# Nanobody variants against a beta-lactamase hydrolase-like protein

The target is a beta-lactamase hydrolase-like protein from Alphaproteobacteria: MQDIKHITPDFAVSPQIAPVQLAELKAAGFTTVICNRPDHEDAGQPSFAEIKAAAQASGLEALHIPVTPGQTTKYDVVAFDTAVTTAQGKVLAYCRTGARAQSLFAAIRG

The starting nanobody, numbered sequentially rather than by an antibody scheme: DVQLVESGGGLVQPGGSLRLSCAASESTLRGYMVAWYRQGPGEQRELVAVIFVDGDTIYADSVKGRFTISRDNAKNMVYLLMSNLRPEDTAVYYCNRGYRSPWGQGTQVTVSS

Here is the predicted structure of the unmutated complex.
């Protein structure tokens, strides 16, 4: 799994993932994937629906918390905090580059 | 990591009020976003309210206008004031200060006539 940045033992960020990667994520011990990317941000971007279907097929939970770059709200921070705080295991959060996901994680840590 | 201790729960009639308290034993709550969650029988924990470091608050729709989260940094406490309680508010209530903090035992709130 290229370009995964492990922030803590139980939380990692990455750039956009492909549906075929969800089985590898499950095998690597992830239980939850969070998409921080609005649909249709780039041409050829897998939709969240495609990622969710692949996640479900692999036994992963998939959550959509889309954030437009530079427009993070406190509601987005709360949704992200709830997702990572209540997750049953290891979490991967992704966006275009991983930067939005990492910023959201920093916001919930104070 | 730091386990938070919830207290203040009890049996109350519909329309009543309770104030829950959240304390940390060996660390400060100052500097942390703190949230209250609740868990009813056979249900998953759900978010109730959040207080940010800057004092801003966010509430679940089901409790808006009835519950108030607050913090007292001098006493190292976070509170949840619950007013106009309903039977559907019956749950174990937990506070948590973020990612991977251990859950406490919670405090039971029972709303019943």
């Amino acid at each position: 799994m290229q370009d995964i940045k492990h922030i803590t033992p139980d939380f990692a960020v990455s750039p956009q993932i492909a549906p075929v990667q969800l089985a590898e994520l499950k095998a690597a011990g992830f239980t939850t994937v969070i998409c921080n990317r609005p649909d249709h941000e780039d041409a050829g971007q897998p939709s969240f629906a495609e990622i969710k279907a692949a996640a479900q097929a692999s036994g992963l939970e998939a959550l959509h918390i889309p954030v437009t770059p530079g427009q993070t709200t406190k509601y987005d921070v709360v949704a992200f905090d709830t997702a990572v705080t209540t997750a049953q295991g290891k979490v991967l959060a992704y966006c275009r580059t991983g930067a939005r996901a990492q910023s959201l994680f920093a916001a919930i840590r104070g | 990591d730091v386990q938070l201790v919830e207290s203040g729960g009890g049996l109350v009639q519909p329309g009543g009020s309770l104030r829950l308290s959240c304390a940390a034993s060996e660390s400060t709550l100052r500097g942390y976003m703190v949230a209250w969650y609740r868990q009813g029988p056979g249900e998953q924990r759900e978010l109730v309210a959040v207080i940010f470091v800057d004092g801003d608050t966010i509430y679940a729709d089901s409790v808006k206008g009835r519950f108030t989260i607050s913090r007292d940094n001098a006493k190292n406490m976070v509170y949840l004031l619950m007013s106009n309680l309903r039977p559907e508010d019956t749950a174990v209530y937990y506070c948590n200060r973020g990612y991977r903090s251990p859950w406490g035992q919670g405090t039971q709130v029972t709303v019943s006539s």

All structures and binding changes here come from computer predictions, and none is measured.

## 1. V50N

V50N, in the nanobody's CDR2, is expected to help relative to the starting design. The original valine rests against V78 on a target helix, and asparagine does the same. The side chain becomes polar without picking up a clear hydrogen bond to the target, so the contacts don't explain the gain. This variant becomes the parent, the design on which further replacements are made.

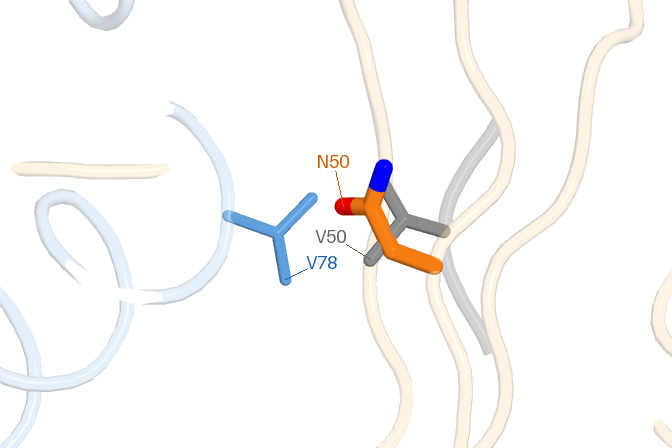
V50N beside target V78, with the old side chain in gray, the new one in orange and target residues in blue. Each close-up shows one of several predicted models, with close polar atoms joined by dashes; only those that persist from model to model count as bonds in the text.

## 2. R100Q

The CDR3 replacement R100Q scores level with the parent. Arginine only grazes target T8 and P9, and glutamine is just as loosely placed, near target T8 and R109. With so little contact, the positive charge probably contributes little. The parent keeps R100.

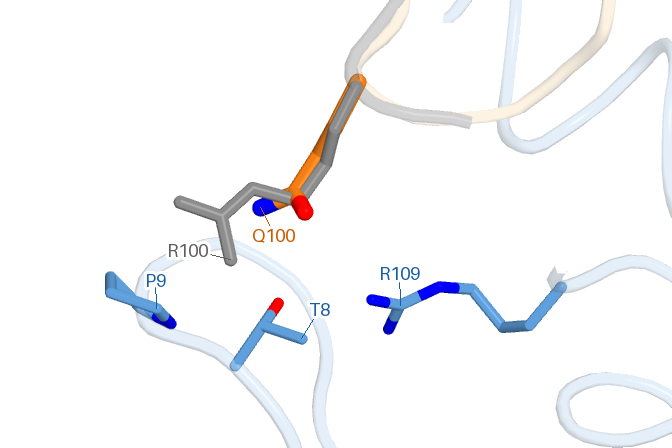
R100Q with target residues T8, P9 and R109.

## 3. V53T

V53T, in CDR2, makes no appreciable difference in silico. Neither valine nor the similarly shaped threonine stays in contact with the target, so the new hydroxyl has no partner there. Elsewhere, nanobody R100 gains a salt bridge to D10 in a target loop, but no overall benefit follows, and the replacement is dropped.

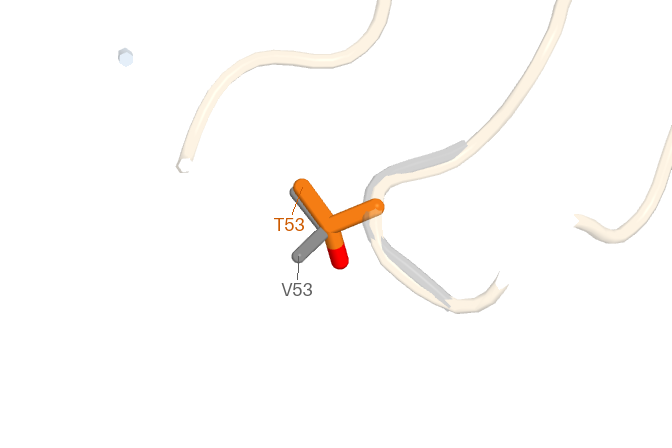
V53T, with no target residue close enough to be drawn.

## 4. R100N

With R100N, predicted binding is essentially unchanged. The short asparagine gives up even the glancing contact that arginine makes with target T8 and P9. Together with the glutamine variant, this suggests that position 100 is peripheral to the interface. Arginine stays.

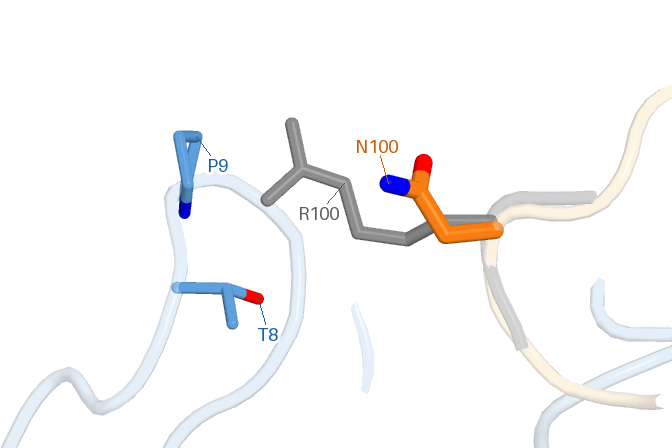
R100N alongside target T8 and P9.

## 5. F52D

F52D, in CDR2, is expected to neither help nor hurt. Phenylalanine lies against K74 and V78 of the target helix, whereas aspartate makes no lasting contact, despite having a charge opposite to the lysine's. Nanobody M33 also loses touch with target I108, and nanobody D54 loses its salt bridge to target K74. The contacts don't explain why these losses cost so little. F52 is retained.

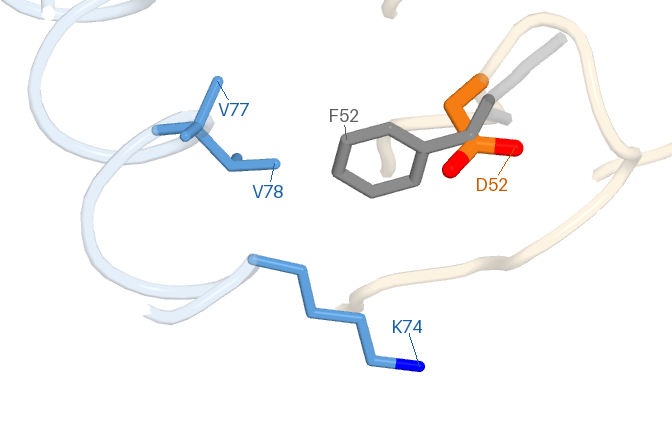
F52D with target residues K74, V77 and V78.

## 6. I58D

I58D, also in CDR2, scores far below the parent. Isoleucine nestles against target K74, Y75 and V78, where a lysine's hydrocarbon stem, an aromatic ring and a valine can offer a largely nonpolar surface. With aspartate, the prediction yields no reliable binding arrangement, so its contacts can't be described. A plausible reading is that a short, charged group cannot supply the hydrophobic fit this spot needs. The parent stands.

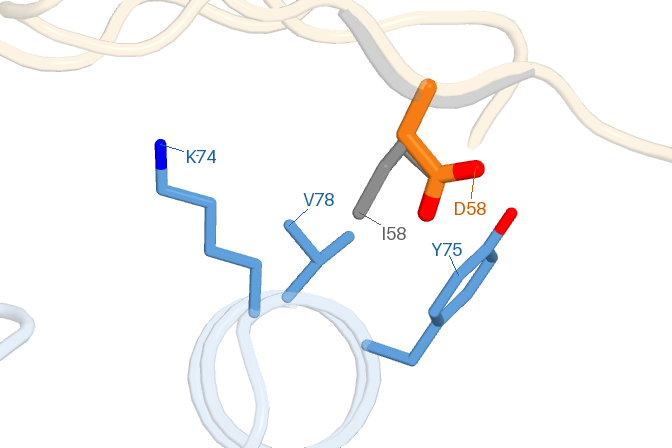
I58D laid onto the parent's pose, with target K74, Y75 and V78.

## 7. D56W

Putting tryptophan into CDR2 with D56W leaves the variant on a par with the parent in silico. Aspartate both touches target K74 and forms a salt bridge with it. Tryptophan keeps the contact but cannot pair charges. A broad ring against the lysine may make up the difference, or this particular salt bridge may be worth little. The replacement is not kept.

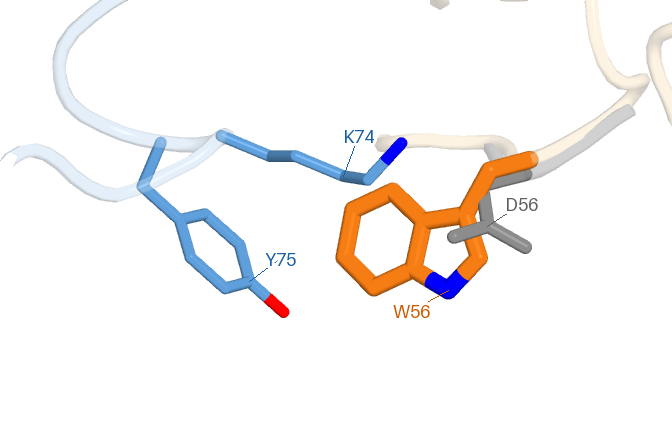
D56W next to target K74 and Y75.

## 8. M33N

M33N, in CDR1, scores about the same as the parent. Methionine reaches target V77, D81 and I108, while the shorter asparagine merely skims target A107, I108 and G110. Since that withdrawal carries no clear penalty, methionine's packing seems to add little, perhaps because its nonpolar side chain is a poor partner for the charged D81. M33 stays in the parent.

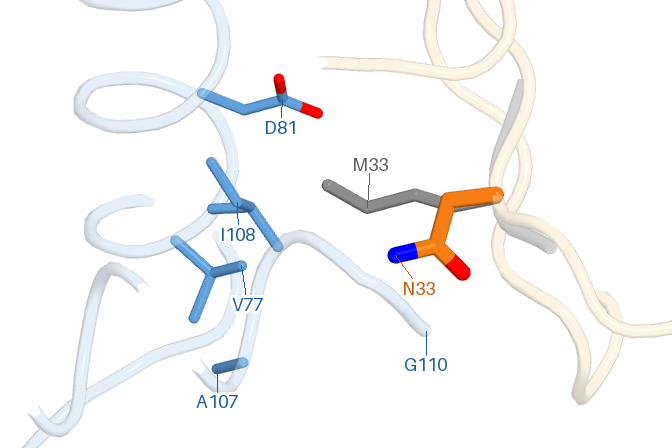
M33N with target residues V77, D81, A107, I108 and G110.

## 9. Y99E

The CDR3 replacement Y99E is predicted to destabilize the complex. Tyrosine hydrogen-bonds to T8 on a target strand and lies against the helical residues V84 and F105, while its backbone bonds to target T85. Glutamate still touches F105, adds packing and a salt bridge with target R109, and moves the backbone bond to target D81.

Those new interactions apparently fall short of what tyrosine offers: a ring to cover nonpolar surface and a hydroxyl that reaches T8. The parent keeps Y99.

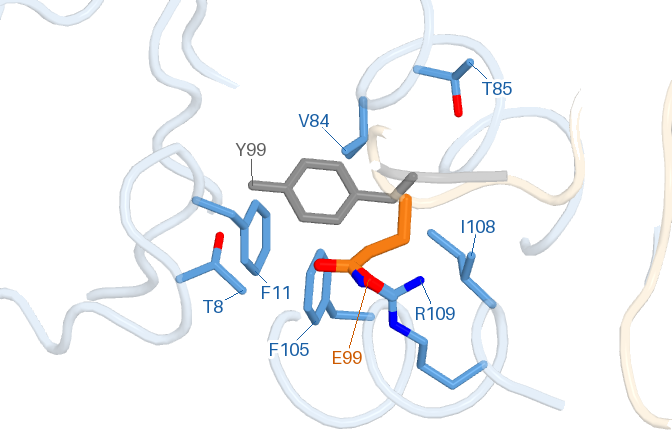
Y99E among target T8, F11, V84, T85, F105, I108 and R109.

## 10. I58Y

I58Y underperforms the parent in silico. Tyrosine still meets target Y75 and V78, but it lacks isoleucine's contact with K74, and framework residue Y37 of the nanobody comes away from target T82. The larger, flat ring may fit the site poorly and shift the nanobody along the helix. The variant is set aside.

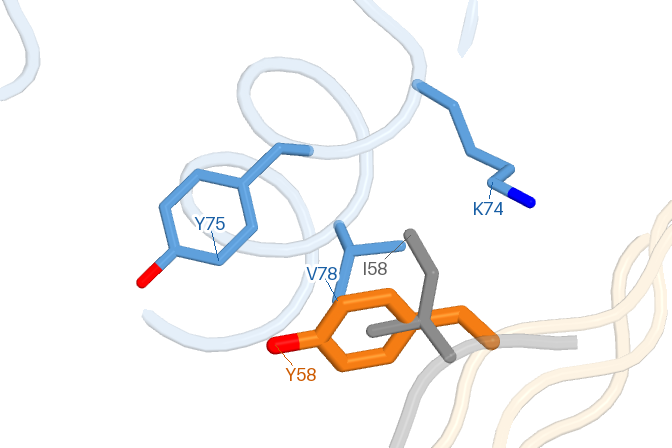
I58Y against target K74, Y75 and V78.

## 11. I58T

I58T is expected to hurt binding. Of isoleucine's partners on the target, threonine keeps only Y75, letting go of K74 and V78. Both side chains branch at the beta carbon, but threonine is shorter and carries a hydroxyl, so branching alone seems insufficient without the nonpolar reach. Isoleucine remains.

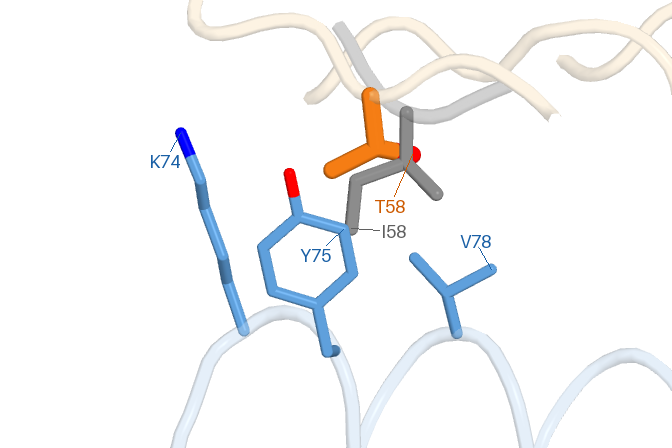
I58T with target residues K74, Y75 and V78.

## 12. M33K

M33K, in CDR1, outperforms the parent in silico. Methionine's packing against target V77, D81 and I108 gives way to a salt bridge between lysine and D81. Lysine is similarly long and flexible, but it ends in a positive charge that complements the aspartate.

The asparagine variant shed the same packing with no net change, which points to the charge pair as the likely source of the gain. This variant, carrying V50N and M33K, is the new parent.

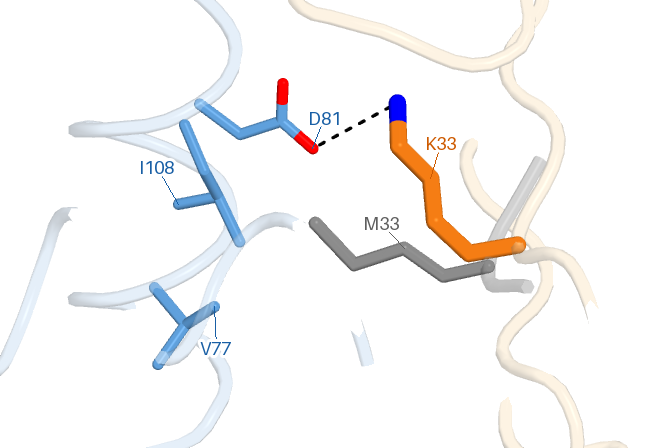
M33K beside target V77, D81 and I108.

## 13. I58W

On the updated parent, I58W is predicted to destabilize the complex severely. Isoleucine still sits against target K74, Y75 and V78, but the tryptophan variant cannot be placed on the target with any confidence. The double ring may simply be too bulky here, which would suggest that hydrophobicity needs the proper shape too. The replacement is discarded.

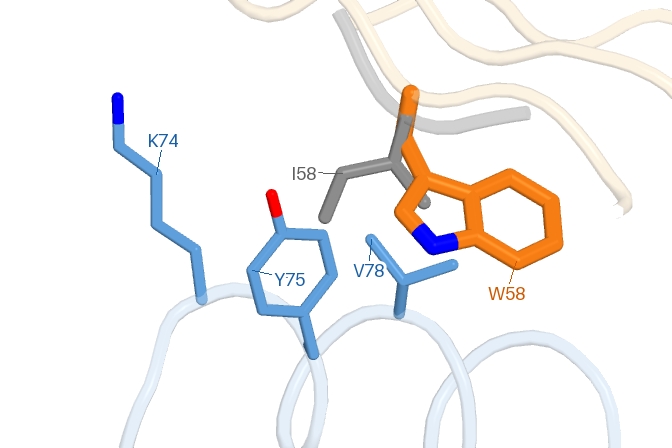
I58W shown with target K74, Y75 and V78.

## 14. D56E

D56E has no clear effect on predicted binding. Glutamate preserves the aspartate's salt bridge to target K74, and its longer side chain also leans against the lysine. With aspartate, glutamate and tryptophan all faring alike, this CDR2 position appears tolerant of both size and charge. D56 is left in place.

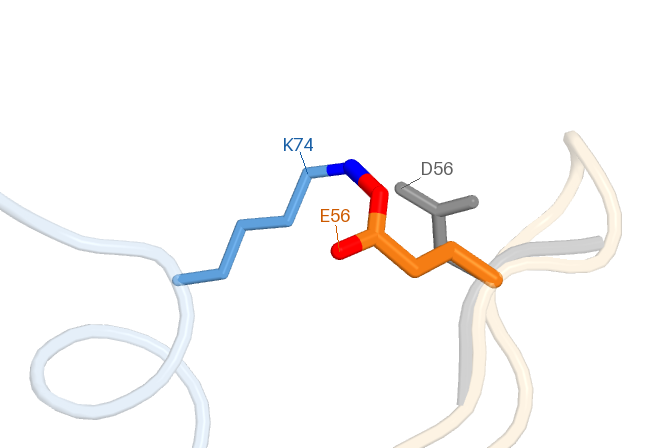
D56E next to target K74.

## 15. Y99S

Y99S scores below the parent. Serine loses tyrosine's hydrogen bond to target T8 and its packing with V84 and F105. It touches target R109 instead, and its backbone bonds to target D81 as well as T85. Elsewhere, nanobody K33 settles against target D81, while nanobody R100 contacts target D10 and hydrogen-bonds to the backbone of target V84.

As with glutamate, the added contacts do not seem to compensate for losing the ring and its hydroxyl. Tyrosine is kept.

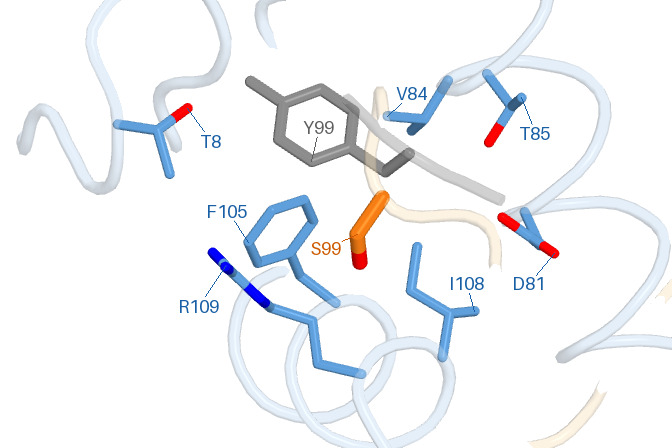
Y99S among target T8, D81, V84, T85, F105, I108 and R109.

## 16. I58F

I58F is expected to hurt substantially. Like tyrosine, phenylalanine keeps target Y75 and V78 but misses K74, and here framework residue L47 of the nanobody also loses its contact with target V78. This again suggests that a ring fits less well than isoleucine. The contacts don't show why the drop is steeper than for tyrosine, which was tried on an earlier parent. The parent is unchanged.

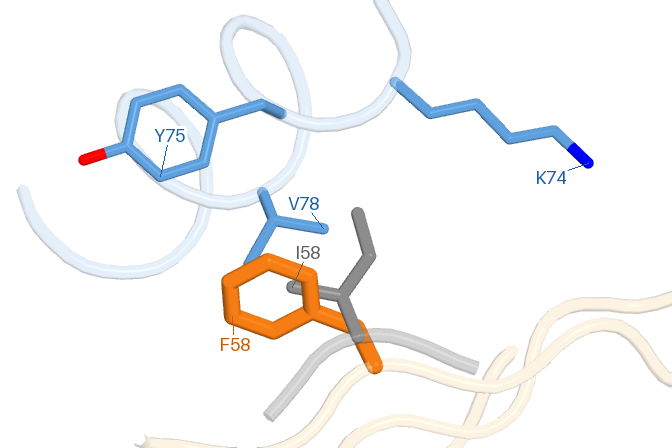
I58F against target K74, Y75 and V78.

## What the predictions favor

The best design overall is variant 12, with V50N and M33K. It scores far above the starting nanobody, and its interface is predicted with confidence.

Its sequence is: DVQLVESGGGLVQPGGSLRLSCAASESTLRGYKVAWYRQGPGEQRELVANIFVDGDTIYADSVKGRFTISRDNAKNMVYLLMSNLRPEDTAVYYCNRGYRSPWGQGTQVTVSS

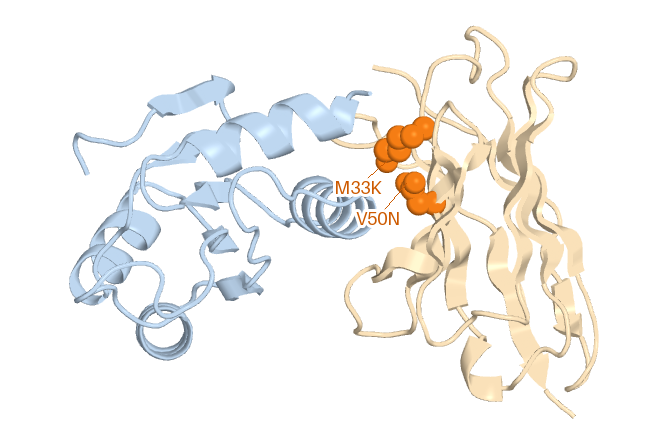
The whole final complex, with the target in pale blue, the nanobody in pale orange and the side chains that differ from the start as orange spheres.

The predictions favor a binder that follows the target's helical surface from K74 to T86, with particular side chains at a few places. Nanobody position 58 needs a medium-sized, branched aliphatic residue: isoleucine spans target K74, Y75 and V78, and every alternative tried does worse. At position 99, tyrosine is preferred, covering target V84 and F105 while hydrogen-bonding to T8. Position 33 is best served by lysine, paired with target D81. Asparagine is favored over valine at position 50, beside target V78, for reasons that remain unclear.

Around these, nanobody D54 and D56 form salt bridges with target K74, F52 lies against K74 and V78, and the framework residues Y37, R45, L47 and W103 meet the helix at V78, T85 and T86. D54 and these framework residues are never varied, so their importance is untested. Nanobody positions 52, 53, 56 and 100 tolerate the replacements tried, without gaining from them.

The predictions argue against aromatic rings or short polar and acidic side chains at position 58, and against trading Y99 for serine or glutamate, even when new hydrogen bonds or a salt bridge come in exchange.